Side-chain substitutions in a minibinder against the HigB toxin

The starting design is a 64-residue minibinder that lays two helices against its target, HigB, the RelE-like toxic component of a toxin-antitoxin system from Bacteroidota. Every structure and binding outcome here is computed rather than measured.

Target sequence: MRLIGKKLLLKAKKKNIGNKLLCLAIDKLMEDLERFDSSKEDLYMLRADMDCVHSEGFYFFNIHIHRTLVLIEFDEEGEATILWVGAHQEYESIFKNNKKTIEKWLRNNNYIE

Starting design: MTEAEKIIARMELLSKQRRRLMVLTARKVEEGDKEMAEEYFGAVERTGRRIEKARRKLEEVLAQ

The binder's first helix runs from the target's acidic Asp75, Glu73 and Glu56 toward Leu83 and Tyr111. Its second helix covers the target's Ile4 and Gly5, then presents basic side chains to the target's Glu76 and Glu79. In the connecting loop, binder Asp33 forms a salt bridge with target Lys7. This design is the first running best, and each substitution is made in whichever binder holds that place.

In comparison to the running best, the design carrying Arg46→Asn and Arg50→His shows a predicted loss of affinity. Both arginines sit on the second helix and pair with target Glu79, and Arg50 also reaches target Glu76. The new design cannot be placed reliably on the target. Shorter, largely neutral side chains probably serve this acidic patch poorly, though neither substitution is tested alone.

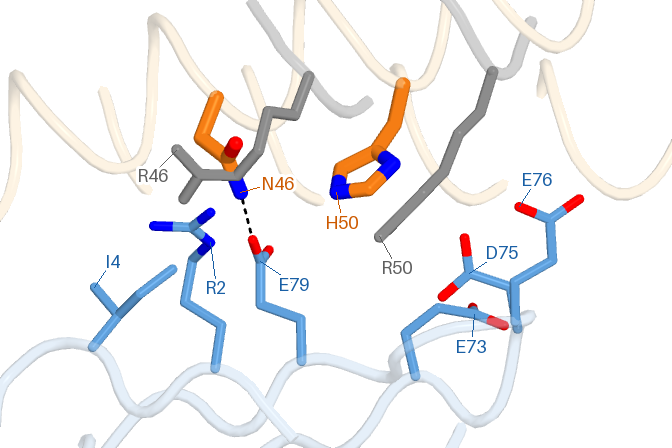
Arg46→Asn and Arg50→His near target Arg2, Glu76 and Glu79, with old side chains in gray, new ones in orange and target residues in blue. In every panel, a dashed line is a polar contact in that particular model; the text follows the consensus of the predictions, so the two can differ.

For Glu39→Tyr, the computed effect on binding is unfavorable. The glutamate, on the second helix, rests against target Ile4 and hydrogen bonds to the backbone of target Gly5. With tyrosine, no dependable arrangement emerges, perhaps because a bulky ring cannot fit so close to that backbone.

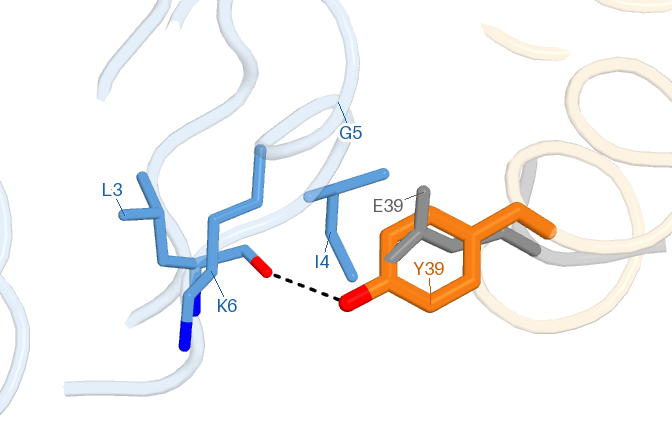
Glu39→Tyr beside target Ile4, Gly5 and Lys6.

The modeled complex suggests that Val23→Thr leaves binding about the same. Valine on the first helix leans on target Asn110, while threonine only grazes that residue and its neighbor Asn109. This spot seems to tolerate a polar group of similar size, but the running best keeps valine.

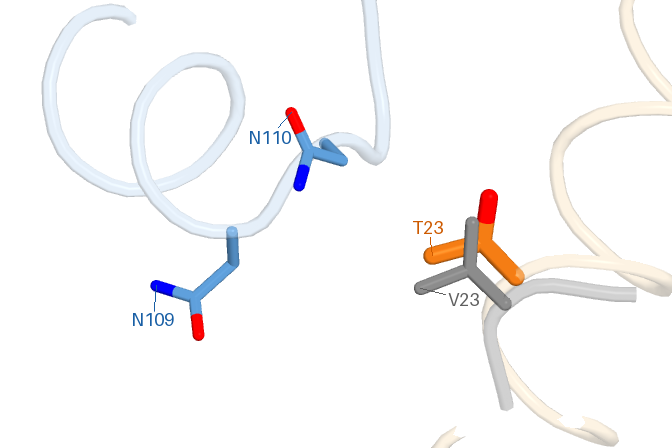
Val23→Thr beside target Asn109 and Asn110.

Swapped into the running best, Tyr40→Glu and Arg50→Leu are predicted to impair binding. The tyrosine, on the second helix, covers target Ile4, Gly5 and Thr81 and hydrogen bonds to the backbone of target Ile82. The new contacts are too uncertain to read. Putting a charge against a partly nonpolar surface could be costly, as could losing the arginine's salt bridges.

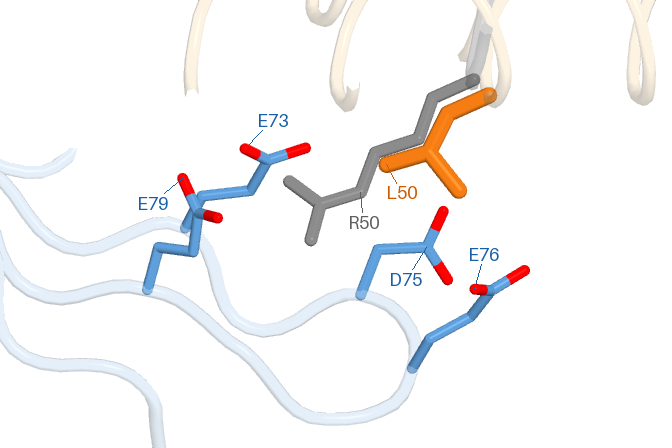
Arg50→Leu near target Glu73, Glu76 and Glu79.

If Glu39→Pro were made, binding would probably be compromised. The prediction settles on no clear binding mode. Proline cannot reproduce the glutamate's hydrogen bond to target Gly5, and it may also distort the second helix.

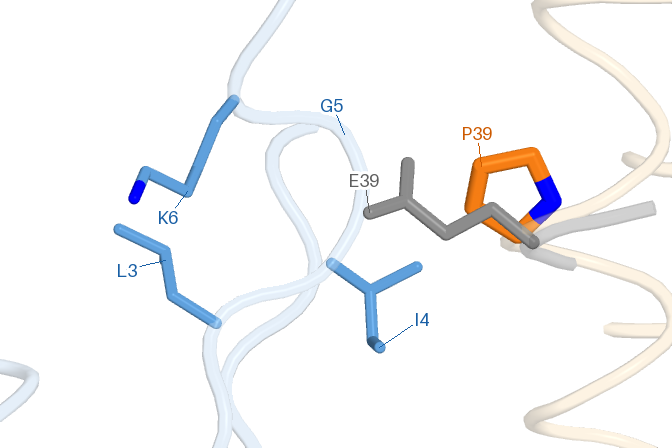
Glu39→Pro beside target Ile4, Gly5 and Lys6.

Compared with the running best, the design with Lys16→Asn loses predicted affinity. The lysine, on the first helix, forms a salt bridge with Glu56 in a target loop. Where the altered binder sits is uncertain, but a short, neutral asparagine would lack the charge for that pairing.

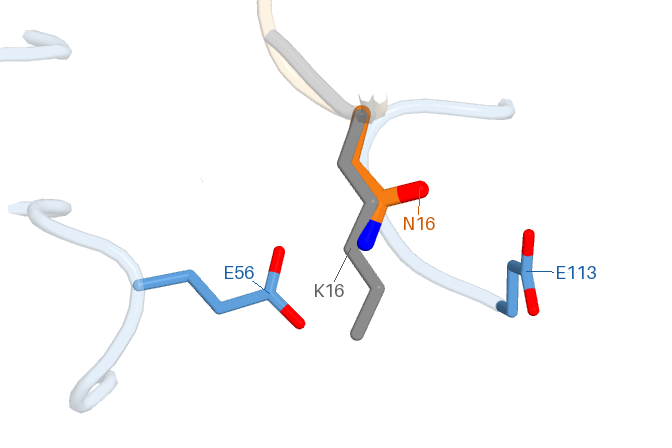
Lys16→Asn with target Glu56 and Glu113.

For Leu24→Tyr with Arg27→Val, the expected effect on binding is unfavorable. On the first helix, the leucine nestles against target Leu83 and Tyr111, while the arginine hydrogen bonds to target Tyr111 and the backbone of Asn109. The pair yields no trustworthy complex. Tyrosine may crowd the nonpolar patch, and valine's side chain cannot make hydrogen bonds, so either could be responsible.

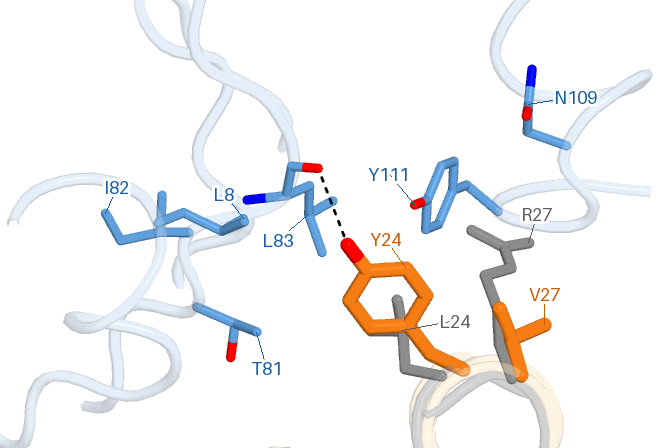
Leu24→Tyr and Arg27→Val near target Leu83, Asn109 and Tyr111.

Modeling suggests that Glu39→Asp does not appreciably change binding. Aspartate keeps both the contact with target Ile4 and the hydrogen bond to target Gly5, which may explain why it is tolerated where tyrosine and proline are not. New contacts elsewhere, including a salt bridge from binder Asp33 to target Lys11, bring no clear benefit, and glutamate stays.

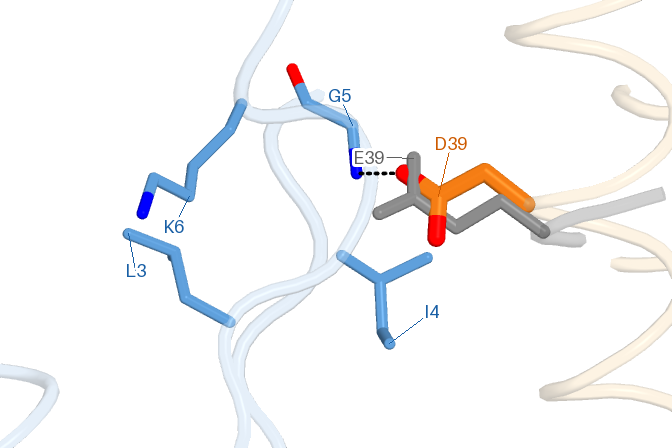
Glu39→Asp beside target Ile4, Gly5 and Lys6.

Introduced into the running best, Ala43→His impairs predicted binding. The alanine, on the second helix, just brushes target Ile4 and Glu79. With histidine the binder finds no convincing placement, possibly because the gap is too narrow for a ring.

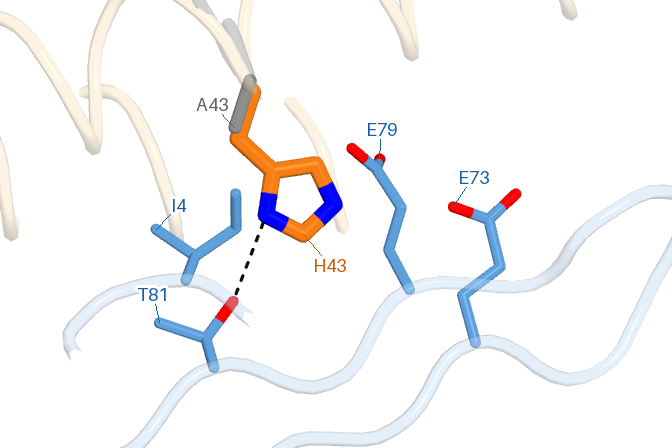
Ala43→His among target Ile4, Glu73, Glu79 and Thr81.

If Lys28→Ala were made, binding would probably be greatly improved. Neither side chain at this first-helix position makes lasting contact with the target. Elsewhere, binder Arg10 gains a salt bridge to target Glu76 and binder Leu14 meets target Asp75, while binder Arg20 and Tyr40 lose some packing. These shifts do not explain so large a gain, although alanine's preference for helices may steady the binder. This design becomes the running best.

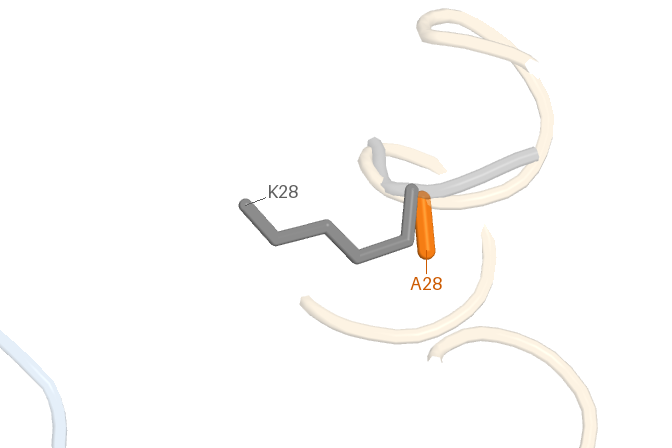
Lys28→Ala, with no target residue close enough to be drawn.

Against this new running best, the design carrying Lys6→Arg and Arg20→Val shows a gain in predicted affinity. Both lie on the first helix, where position 6 has no persistent target contact before or after. The arginine at position 20 pairs with target Glu56, touches target Phe58, Leu71 and Tyr111, and hydrogen bonds to that tyrosine's backbone. Valine keeps only the packing against Leu71 and Tyr111.

Nearby, binder Gln17 gains hydrogen bonds to the backbones of target Glu56 and Ile72, and binder Leu13 settles against Glu56, though the newly gained contacts of binder Arg10 and Leu14 disappear. A compact nonpolar residue may let the helix seat better, but the two substitutions cannot be credited separately. Both are carried forward.

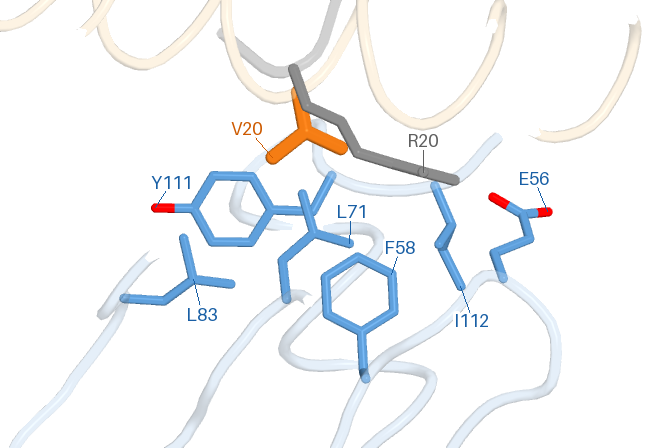
Arg20→Val among target Glu56, Phe58, Leu71 and Tyr111.

For Gln17→Arg with Leu24→His, the computed effect on binding is strongly unfavorable. Arginine keeps the glutamine's packing and its hydrogen bond to target Ile72, but loses the one to the backbone of target Glu56. Histidine still touches target Leu83 and Tyr111 and adds a hydrogen bond to the latter. Meanwhile, binder Arg50 shifts from target Glu73 and Glu79 toward Asp75 and Glu77. The missing backbone bond, a polar ring on a nonpolar patch, or that rearrangement could each contribute.

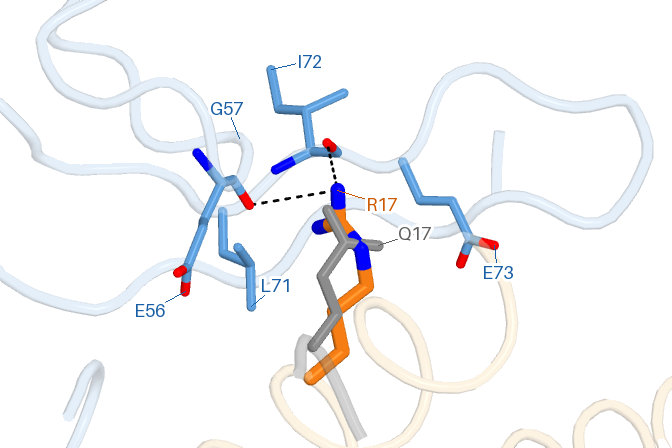
Gln17→Arg near target Glu56, Leu71, Ile72 and Glu73.

The modeled complex suggests that Arg10→Lys and Arg19→Lys, both on the first helix, make little difference to binding. Lysine at position 10 preserves the salt bridge to target Asp75. At position 19, it gives up the arginine's links to target Glu113 and the backbone of Asn110, which therefore seem dispensable. The running best keeps its arginines.

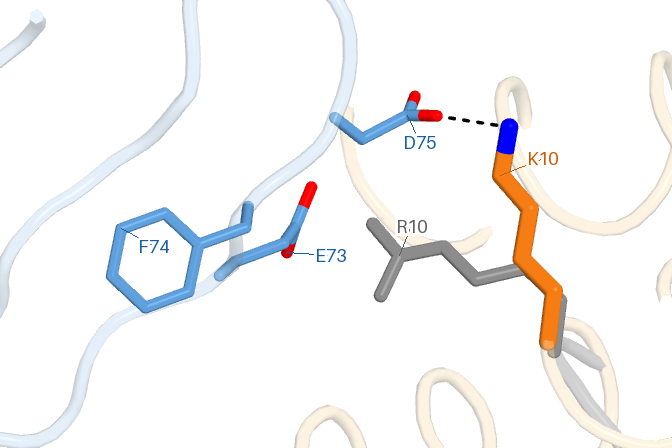
Arg10→Lys beside target Glu73, Phe74 and Asp75.

Placed in the running best, Arg49→Gln is not expected to alter binding much. Neither residue at this second-helix position engages the target consistently. Other contacts reshuffle, with binder Arg50 gaining a salt bridge to target Asp75 and binder Lys53 losing one to target Glu76. The substitution is not kept.

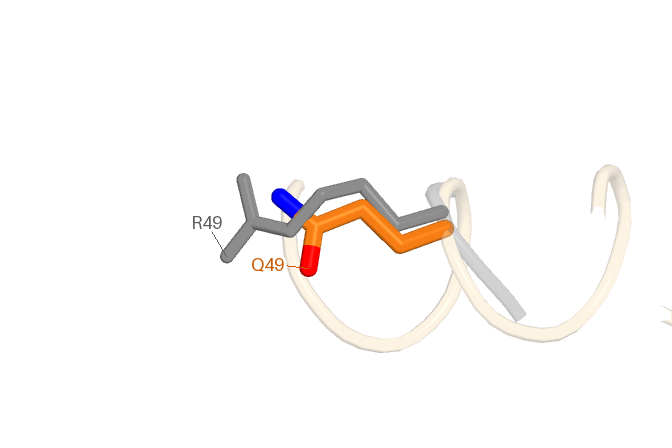
Arg49→Gln, with no target residue near enough to show.

If Arg19→Lys and Glu45→Gln were made, binding would probably be almost untouched. This time the lysine retains the salt bridge to target Glu113 and loses only the hydrogen bond to target Asn110. Position 45, on the binder's second helix, has no stable partner on the target either way. Neither substitution is carried forward.

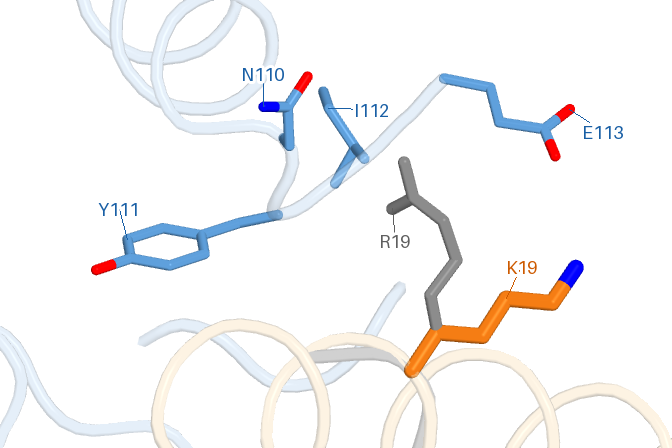
Arg19→Lys near target Asn110, Tyr111 and Glu113.

In comparison to the running best, the design carrying Ala43→Leu and Arg46→Phe shows a large loss of predicted affinity. The alanine now sits against target Ile4, and the arginine pairs with target Glu79 despite lying near the like charge of target Arg2. No reliable complex is predicted for the pair. Crowding at position 43 and lost charge at 46 would both fit the earlier designs, but their shares are unknown.

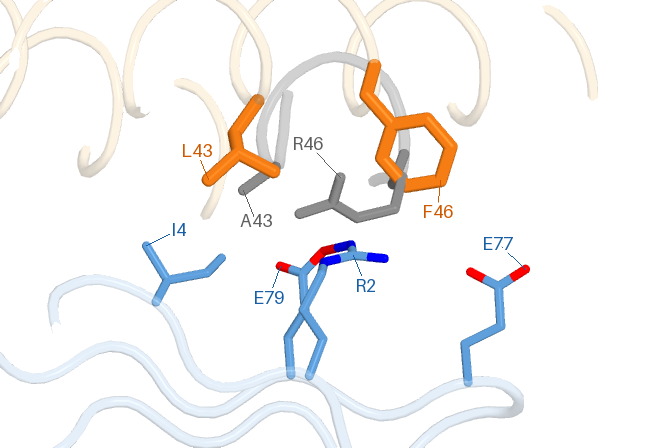
Arg46→Phe and Ala43→Leu near target Arg2, Ile4 and Glu79.

The best design overall carries Lys6→Arg, Arg20→Val and Lys28→Ala, and is predicted to bind far better than the start.

Its sequence: MTEAERIIARMELLSKQRRVLMVLTARAVEEGDKEMAEEYFGAVERTGRRIEKARRKLEEVLAQ

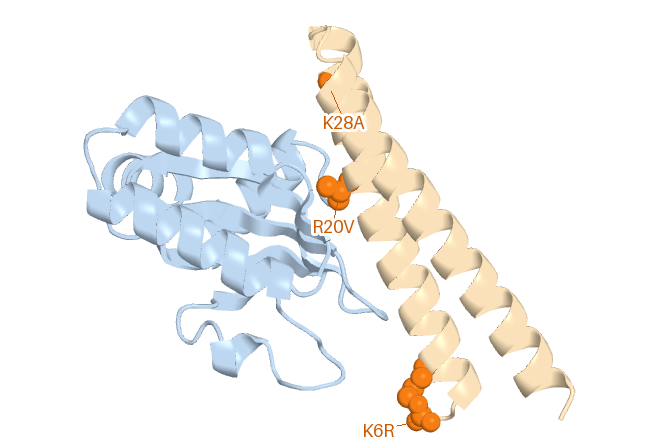
The whole final complex, with the target in pale blue, the binder in pale orange and side chains that differ from the start as orange spheres.

Against this target, the predictions favor a binder that meets the acidic residues with positive charge: binder Lys16 facing target Glu56, and binder Arg46 and Arg50 around target Glu79. Either arginine or lysine serves at binder positions 10 and 19. They also favor aliphatic side chains, Val20 and Leu24, on the target's Leu71, Leu83 and Tyr111 patch, with binder Gln17 hydrogen bonding to the adjacent target backbone. Around target Ile4, they favor glutamate or aspartate at binder position 39, tyrosine at 40 and a small residue at 43. Away from the interface, they strongly prefer alanine to lysine at 28.

The predictions argue against removing the charges at binder positions 16, 46 and 50, placing tyrosine or proline at 39, or adding bulk at 43. They also disfavor designs with arginine at 17, a polar ring at 24, valine in place of the hydrogen-bonding arginine at 27, or an acid at 40. The preferences at 17, 20, 24, 27, 40, 46 and 50 are less certain, because those positions change only alongside another.